# Substitutions in a minibinder against a Gnk2-homologous domain

The target was a Gnk2-homologous domain-containing protein from the flowering plant group Pentapetalae, possibly represented here by a single domain.

Target sequence: MGYLPKQAAAMIGLLLLCSNVISVPDTSITSVLCNSGSYSEGDPFATSLAFVLQDLETLTPERKGYDYFNISPYPNAFAYGHAACNQNLTTSDCATCLGAAKTVLLATCQSRIGSRSVLHDCTIRYEQYPFDD

Starting sequence of the 94-residue minibinder: QRIYEFPGLGYLYYEIIFDENGNPVGSIYRDTKESSSGRAALNMPDEKVKRIFRRWLGRREDKSPEELEKLVEETLEAENKRREEYKRLLEEQQ

The two are predicted to dock like this:
Amino acid sequence: MGYLPKQAAAMIGLLLLCSNVISVPDTSITSVLCNSGSYSEGDPFATSLAFVLQDLETLTPERKGYDYFNISPYPNAFAYGHAACNQNLTTSDCATCLGAAKTVLLATCQSRIGSRSVLHDCTIRYEQYPFDD
Amino acid sequence: QRIYEFPGLGYLYYEIIFDENGNPVGSIYRDTKESSSGRAALNMPDEKVKRIFRRWLGRREDKSPEELEKLVEETLEAENKRREEYKRLLEEQQ
């Protein structure tokens, strides 16, 4: 009943220490800003935004430096986007972080004409106007 | 605090407050910074907009300098049509 071998206690303690070290990518939310303006149902901006967000999430991890700007290709309603990852991440971890950042952004700033989601390890921003980050 | 006459240009932002579990629990209105606000972008001189477009579009691979400048000019023309439409809508709200 109540006696643990010292070797087993040491193995349990080591496993607990290893569990506490793994937190990559760190997707903790640092800041979410939502523009107070909204776009309406059926606005072509919705299609442009979806394109840019998908493009940022997909291509930013493939770029050297994990720092990527793009503009949607639909000139009747441009969406302007920027994404960046912590440069210490792997390509896979950058993609994971940006997926989380996109989810937070869309869930928090529903139908907003601009937003910036800042997680510990990555950021996404979009606007209806050209901006300088 | 009021939401003002520049819909689509981002004159006010609000910051979402999260608890330690990542759940949204509140918000705080924040004035936009003047240099990065949508209001400033509406009145930005064409040459500054072109510098921004060269930076953004020039990060796309496979553009010669001539191709980039053509793309920048076409993108500026489209953006200016959008900016003029927004200005017209603002005047109509008077």

The site lay mainly across the target's strands and adjoining loops. The binder's first strand and the loop before it paired with the target backbone from V32 to S36. Its second and third helices covered a hydrophobic patch that included target F69, I71, F78 and Y80, and its first helix lay beside target Y129. All structures and binding effects described here were computed, and would need experiments to confirm them.

Each candidate was made from the best binder so far, called the parent sequence, and compared with it.

## F18I

Predicted binding was essentially unchanged by F18I, in the binder's first strand. The phenylalanine had rested against target I29 and V32, whereas isoleucine reached only I29. A smaller hydrophobic side chain appeared sufficient, but it offered no advantage and was not kept.

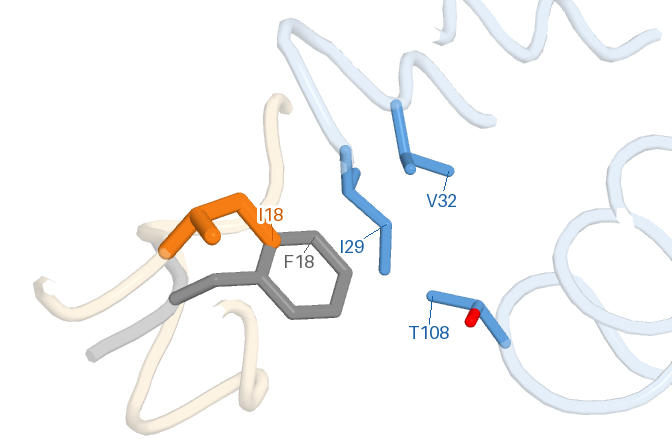
F18I beside target I29, V32 and T108, with the old side chain in gray, the new one in orange and target residues in blue. These views use one predicted model apiece and draw its polar contacts as dashes; a bond that most other predictions lack is treated as absent in the text.

## Y13F and F18D

Combining Y13F and F18D in the first strand reduced predicted binding. Binder Y13 had lain along target L33, C34 and N35 and hydrogen-bonded to target N35, E127 and Y129. Phenylalanine lacked its hydroxyl, while aspartate introduced a charge where binder F18 had met hydrophobic residues. The candidate could not be placed reliably on the target, so neither explanation could be checked. The parent sequence was retained.

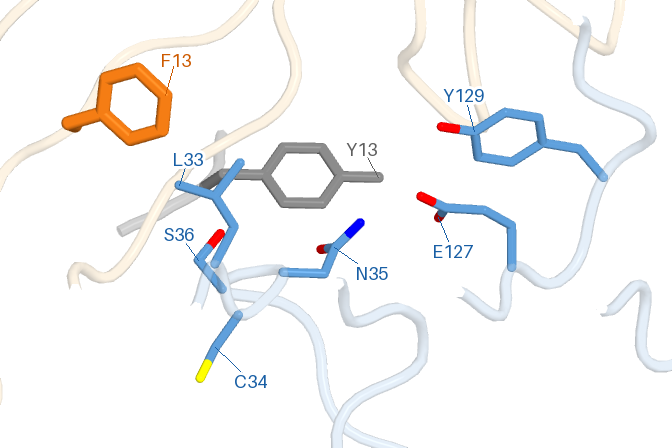
Y13F laid onto the earlier design's pose, near target L33, N35, E127 and Y129.

## R60A and R82V

Predicted affinity decreased with R60A, in a binder loop, and R82V, in the third helix. R60 had hydrogen-bonded to target N70 and the I71 backbone, and R82 to the backbone of target Q128. Neither new side chain could make such bonds, which may have contributed. With no dependable model of the complex and two simultaneous substitutions, the cause remained open. Both were dropped.

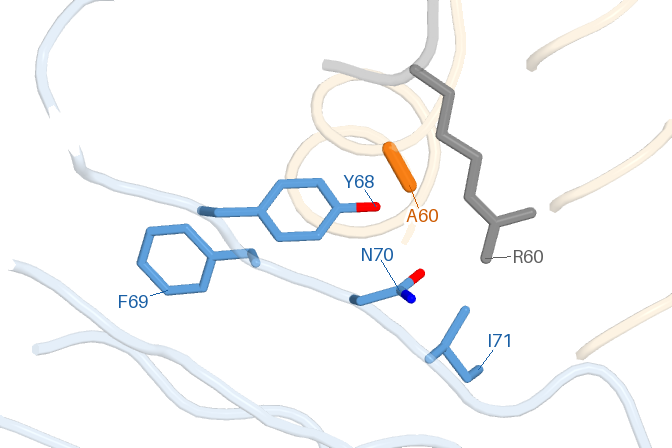
R60A near target Y68, F69, N70 and I71.

## W56K

The second-helix substitution W56K was computed to be about neutral. Tryptophan had contacted target F69, N70, I71, Y80 and F131 and donated a hydrogen bond to the F131 backbone. Lysine kept only the F69 contact, while binder A41 gained one with target P130. The contacts did not explain why so much packing could be lost at so little cost. The parent sequence stayed as it was.

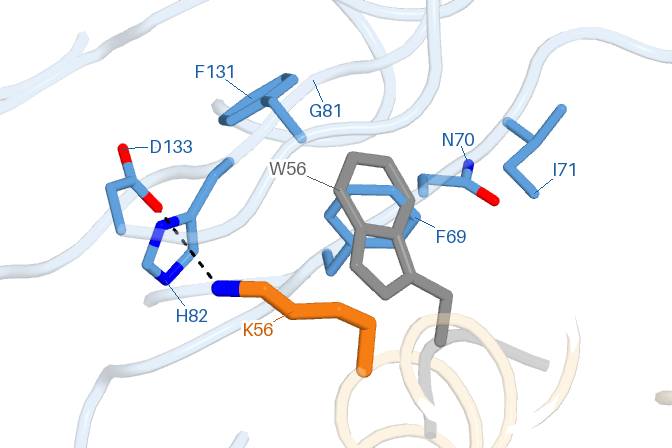
W56K among target F69, N70, I71 and F131.

## G8M and F18Q

A candidate carrying G8M in a loop and F18Q in the first strand showed little change in predicted affinity. Methionine only grazed target I113 and Q128. Glutamine lost the contact with target V32 but stayed against I29 and hydrogen-bonded to its backbone, perhaps trading packing for a polar interaction. Neither substitution was carried forward.

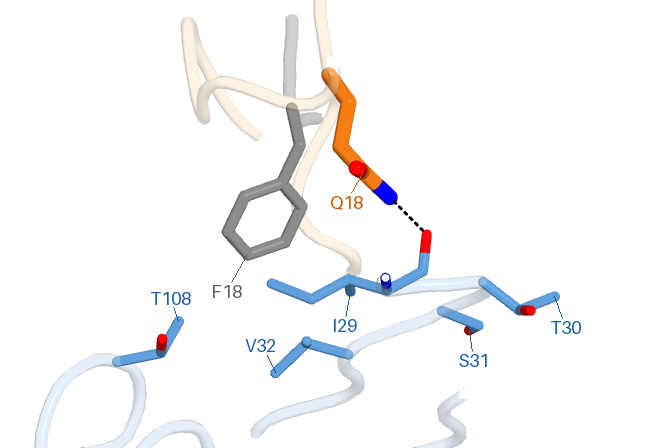
F18Q beside target I29, T30, S31 and V32.

## R30E

Reversing a second-strand charge with R30E left predicted binding about the same. Arginine had leaned on target L33, and glutamate found no lasting partner. Elsewhere, binder E15 gained a salt bridge to target R116 and binder F18 a backbone hydrogen bond to target T30, which may have offset the loss. R30 was retained.

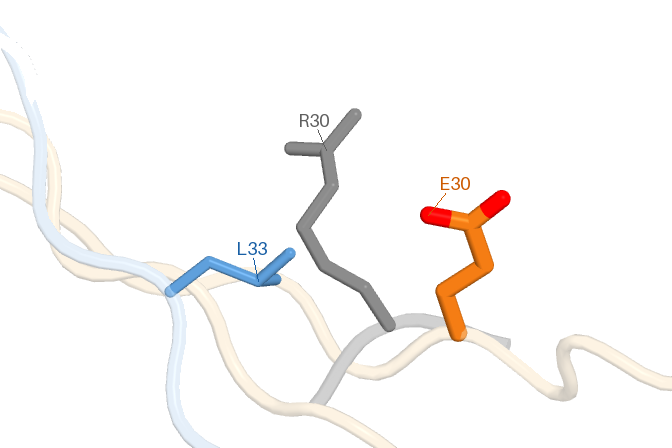
R30E next to target L33.

## Y13M

Predicted affinity held steady with Y13M in the first strand. Methionine preserved the packing against target L33, C34 and N35 but gave up the hydrogen bonds to target N35, E127 and Y129. This suggested that covering the target strand mattered more than the tyrosine hydroxyl. The candidate did not replace the parent sequence.

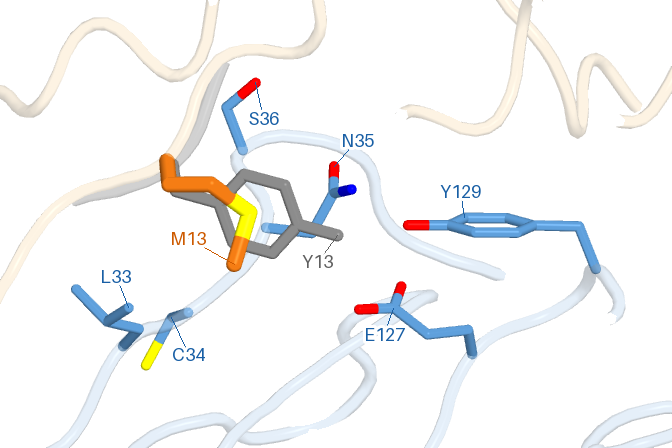
Y13M with target L33, C34, N35, E127 and Y129.

## S37E and R55K

Together, S37E in the first helix and R55K in the second greatly improved predicted binding. Serine had scarcely reached target Y129. The longer glutamate lay against that ring and formed a salt bridge with target R125, although it also approached the negative charge of target D133. Lysine preserved the salt bridge that arginine had made with target D132, and binder T32 gained contact with target L33.

The new pairing with target R125 was a plausible source of the gain, but neither substitution was tested alone. Both entered the parent sequence.

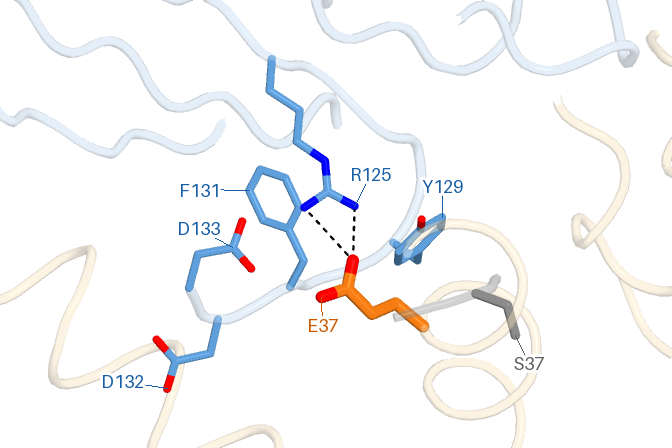
S37E near target R125, Y129 and D133.

## E34K

E34K, in the first helix, was computed to be strongly unfavorable. Glutamate had formed a salt bridge with target R116 and, through its backbone, a hydrogen bond to target Y129. Lysine lost both and placed a positive charge against target R116 and R125. Repulsion from these arginines was the likely cause, and the candidate was set aside.

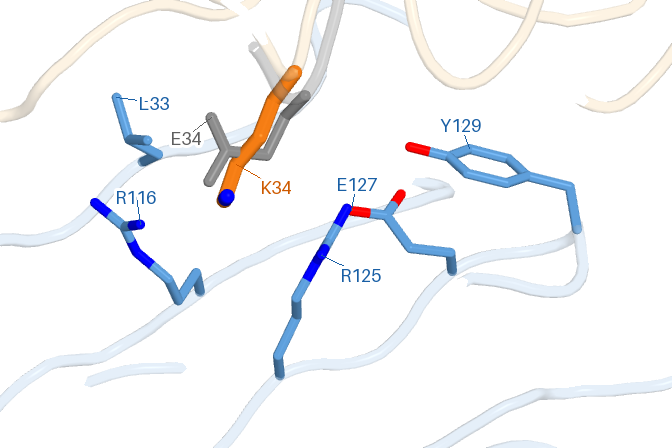
E34K beside target L33, R116, R125 and Y129.

## W56M

Predicted affinity increased with W56M in the second helix. Methionine maintained contact with target F69, N70, I71 and Y80, although tryptophan's packing and hydrogen bond with target F131 were absent from this model. A flexible, nonpolar side chain may have fitted the patch more easily than the bulky ring, while covering more of it than lysine had. M56 was carried forward.

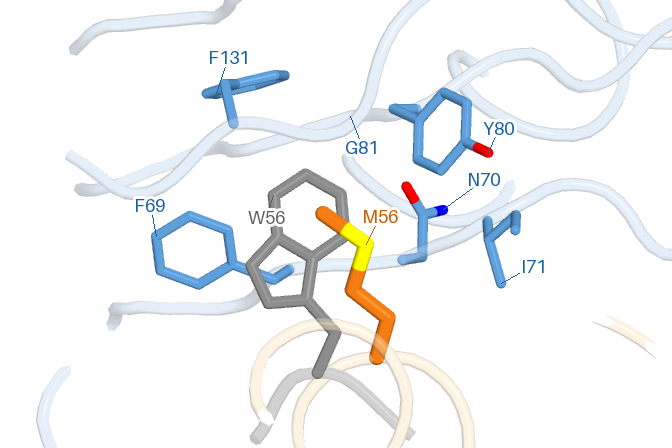
W56M among target F69, N70, I71, Y80 and F131.

## E34L and A78T

No appreciable change in predicted binding followed E34L in the first helix and A78T in the third. Leucine lost the salt bridge to target R116 but settled against R116 and R125, while threonine kept alanine's contacts with target P75 and F78. Unless threonine concealed a cost, binder position 34 could tolerate a neutral residue, which supported repulsion as the problem with lysine there. Neither substitution was adopted.

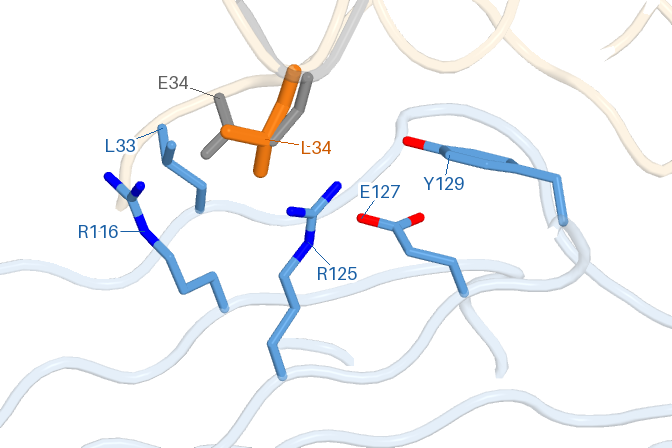
E34L beside target L33, R116 and R125.

## K55E

With K55E in the second helix, predicted affinity decreased sharply. Lysine had lain against target F69 and paired with target D132. Glutamate held no stable contact, and binder I52 also lost its packing against target F131. Since arginine and lysine had both formed the salt bridge, the acidic target residue appeared to favor a positive partner here. K55 was retained.

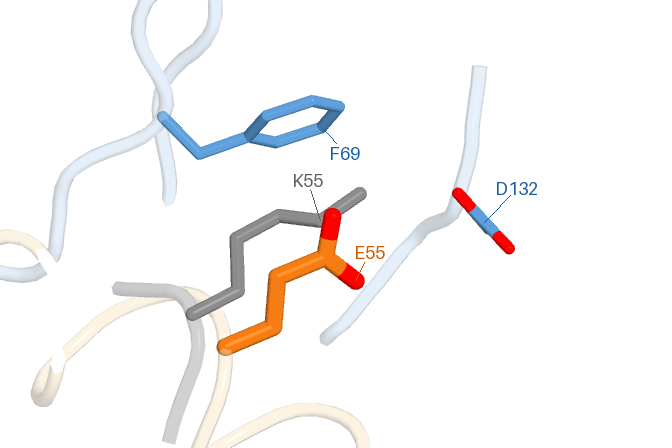
K55E with target F69 and D132.

## E15D and R82K

The conservative pair E15D, in the first strand, and R82K, in the third helix, left predicted binding effectively unchanged. Either acid at binder position 15 only brushed target V32 and L33, and lysine reproduced arginine's hydrogen bond to the target Q128 backbone. Binder F18 and P24 lost contact with target T108 without evident cost. The parent sequence was kept.

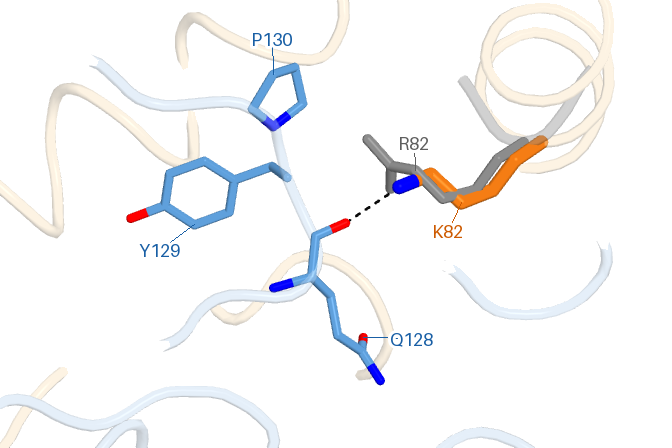
R82K near target Q128, Y129 and P130.

## G8Y and I52E

Predicted binding was greatly reduced by G8Y in a loop together with I52E in the second helix. Tyrosine, much like glycine, made no firm contact. Isoleucine had fitted against target P130, F131 and D132, whereas glutamate lost that packing and put a negative charge near D132. Binder I16 also lost contact with target T108, and binder K55 with target F69. These changes pointed toward I52E, although no candidate isolated it. Both substitutions were discarded.

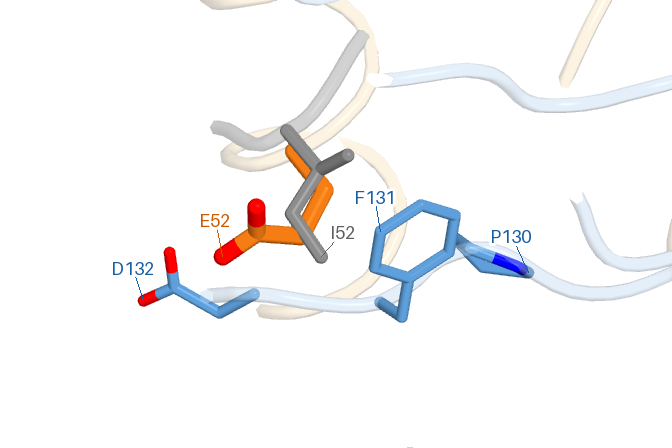
I52E beside target P130, F131 and D132.

## Y14E

Y14E, in the first strand, was computed to be favorable. Tyrosine had covered target C34, N35, S36 and R112 and hydrogen-bonded to R112. Glutamate kept the backbone pairing with target C34 and formed a salt bridge with R112. The charge match apparently outweighed the lost aromatic packing, and E14 joined the parent sequence.

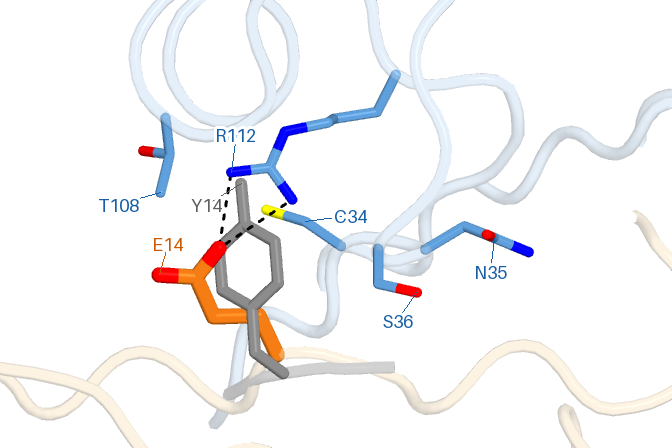
Y14E with target C34, N35, S36 and R112.

## E79L

The third-helix substitution E79L made little difference to predicted affinity. Glutamate's hydrogen bond to target Y80 disappeared, and leucine only skimmed target F78, Y80 and P130. Binder M44 gained contact with target P130, so the bond was probably either minor or compensated for. E79 stayed.

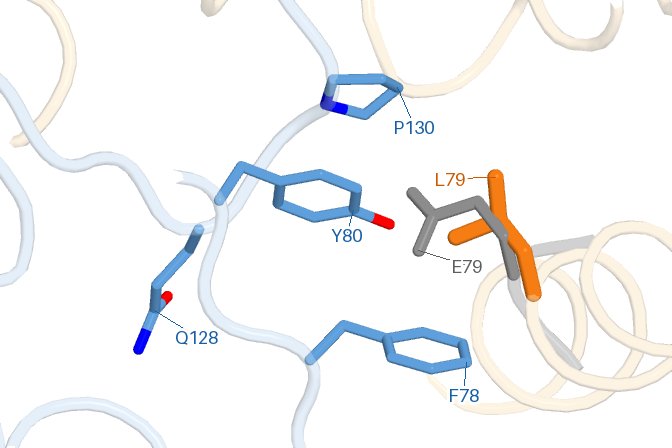
E79L near target F78, Y80 and P130.

## Y13K and R82E

Pairing Y13K in the first strand with R82E in the third helix reduced predicted binding. Lysine formed a salt bridge with target E127 and still touched L33, but lost tyrosine's hydrogen bonds and its packing against target C34 and N35. Binder R82 had only marginal contact with target Q128 in this parent sequence, and glutamate instead met target N76 and hydrogen-bonded to the A77 backbone. Given the tolerance for Y13M, lost strand packing was a reasonable explanation, though R82E could have contributed. Neither was kept.

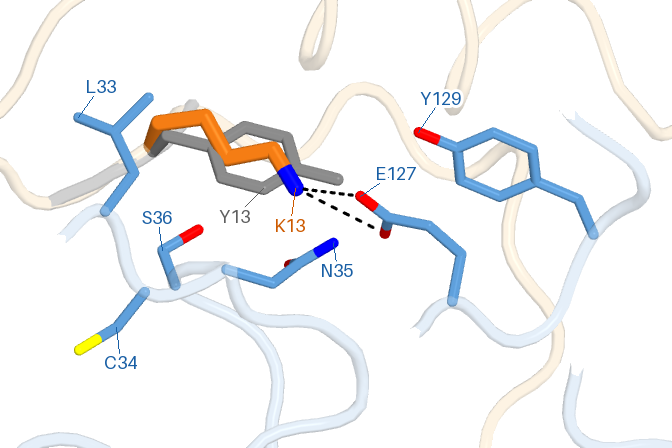
Y13K with target L33, C34, N35 and E127.

## The final design

The best design carried Y14E, S37E, R55K and W56M. Its predicted binding was greatly improved over the start, and its interface was modelled with confidence.

Final sequence: QRIYEFPGLGYLYEEIIFDENGNPVGSIYRDTKESSEGRAALNMPDEKVKRIFRKMLGRREDKSPEELEKLVEETLEAENKRREEYKRLLEEQQ

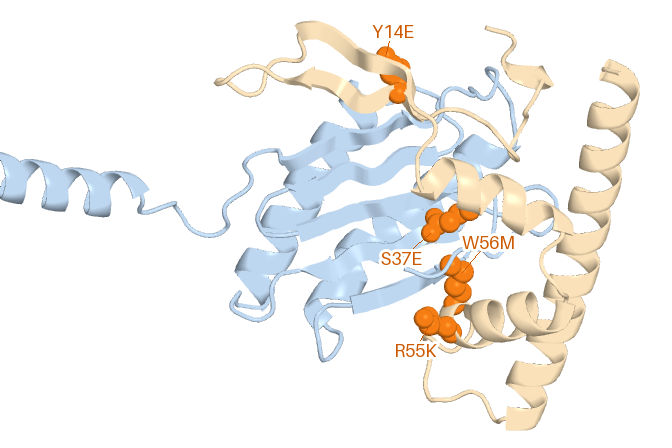
The whole final complex, with the target in pale blue, the binder in pale orange and side chains that differ from the start as orange spheres.

## What the predictions favored

The favored binder paired its first strand with the target backbone at V32 and C34, with binder Y13 and I16 packed alongside. Methionine also served at binder position 13, and position 18 accepted isoleucine or glutamine. In the binder's second helix, the predictions favored nonpolar side chains: methionine at 56 against target F69, I71 and Y80, and isoleucine at 52 against target P130 and F131.

Around this packing, the predictions favored complementary charges. Binder glutamates at 14, 34 and 37 faced target R112, R116 and R125, respectively, although leucine was tolerated at 34. A positive residue at binder position 55 faced target D132. Binder positions 30 and 79 were less demanding.

The clearest things to avoid were a positive charge at binder position 34 and a negative one at 55. Paired substitutions also argued, less directly, against an acid at binder position 52 and against the combinations Y13F with F18D, Y13K with R82E, and R60A with R82V.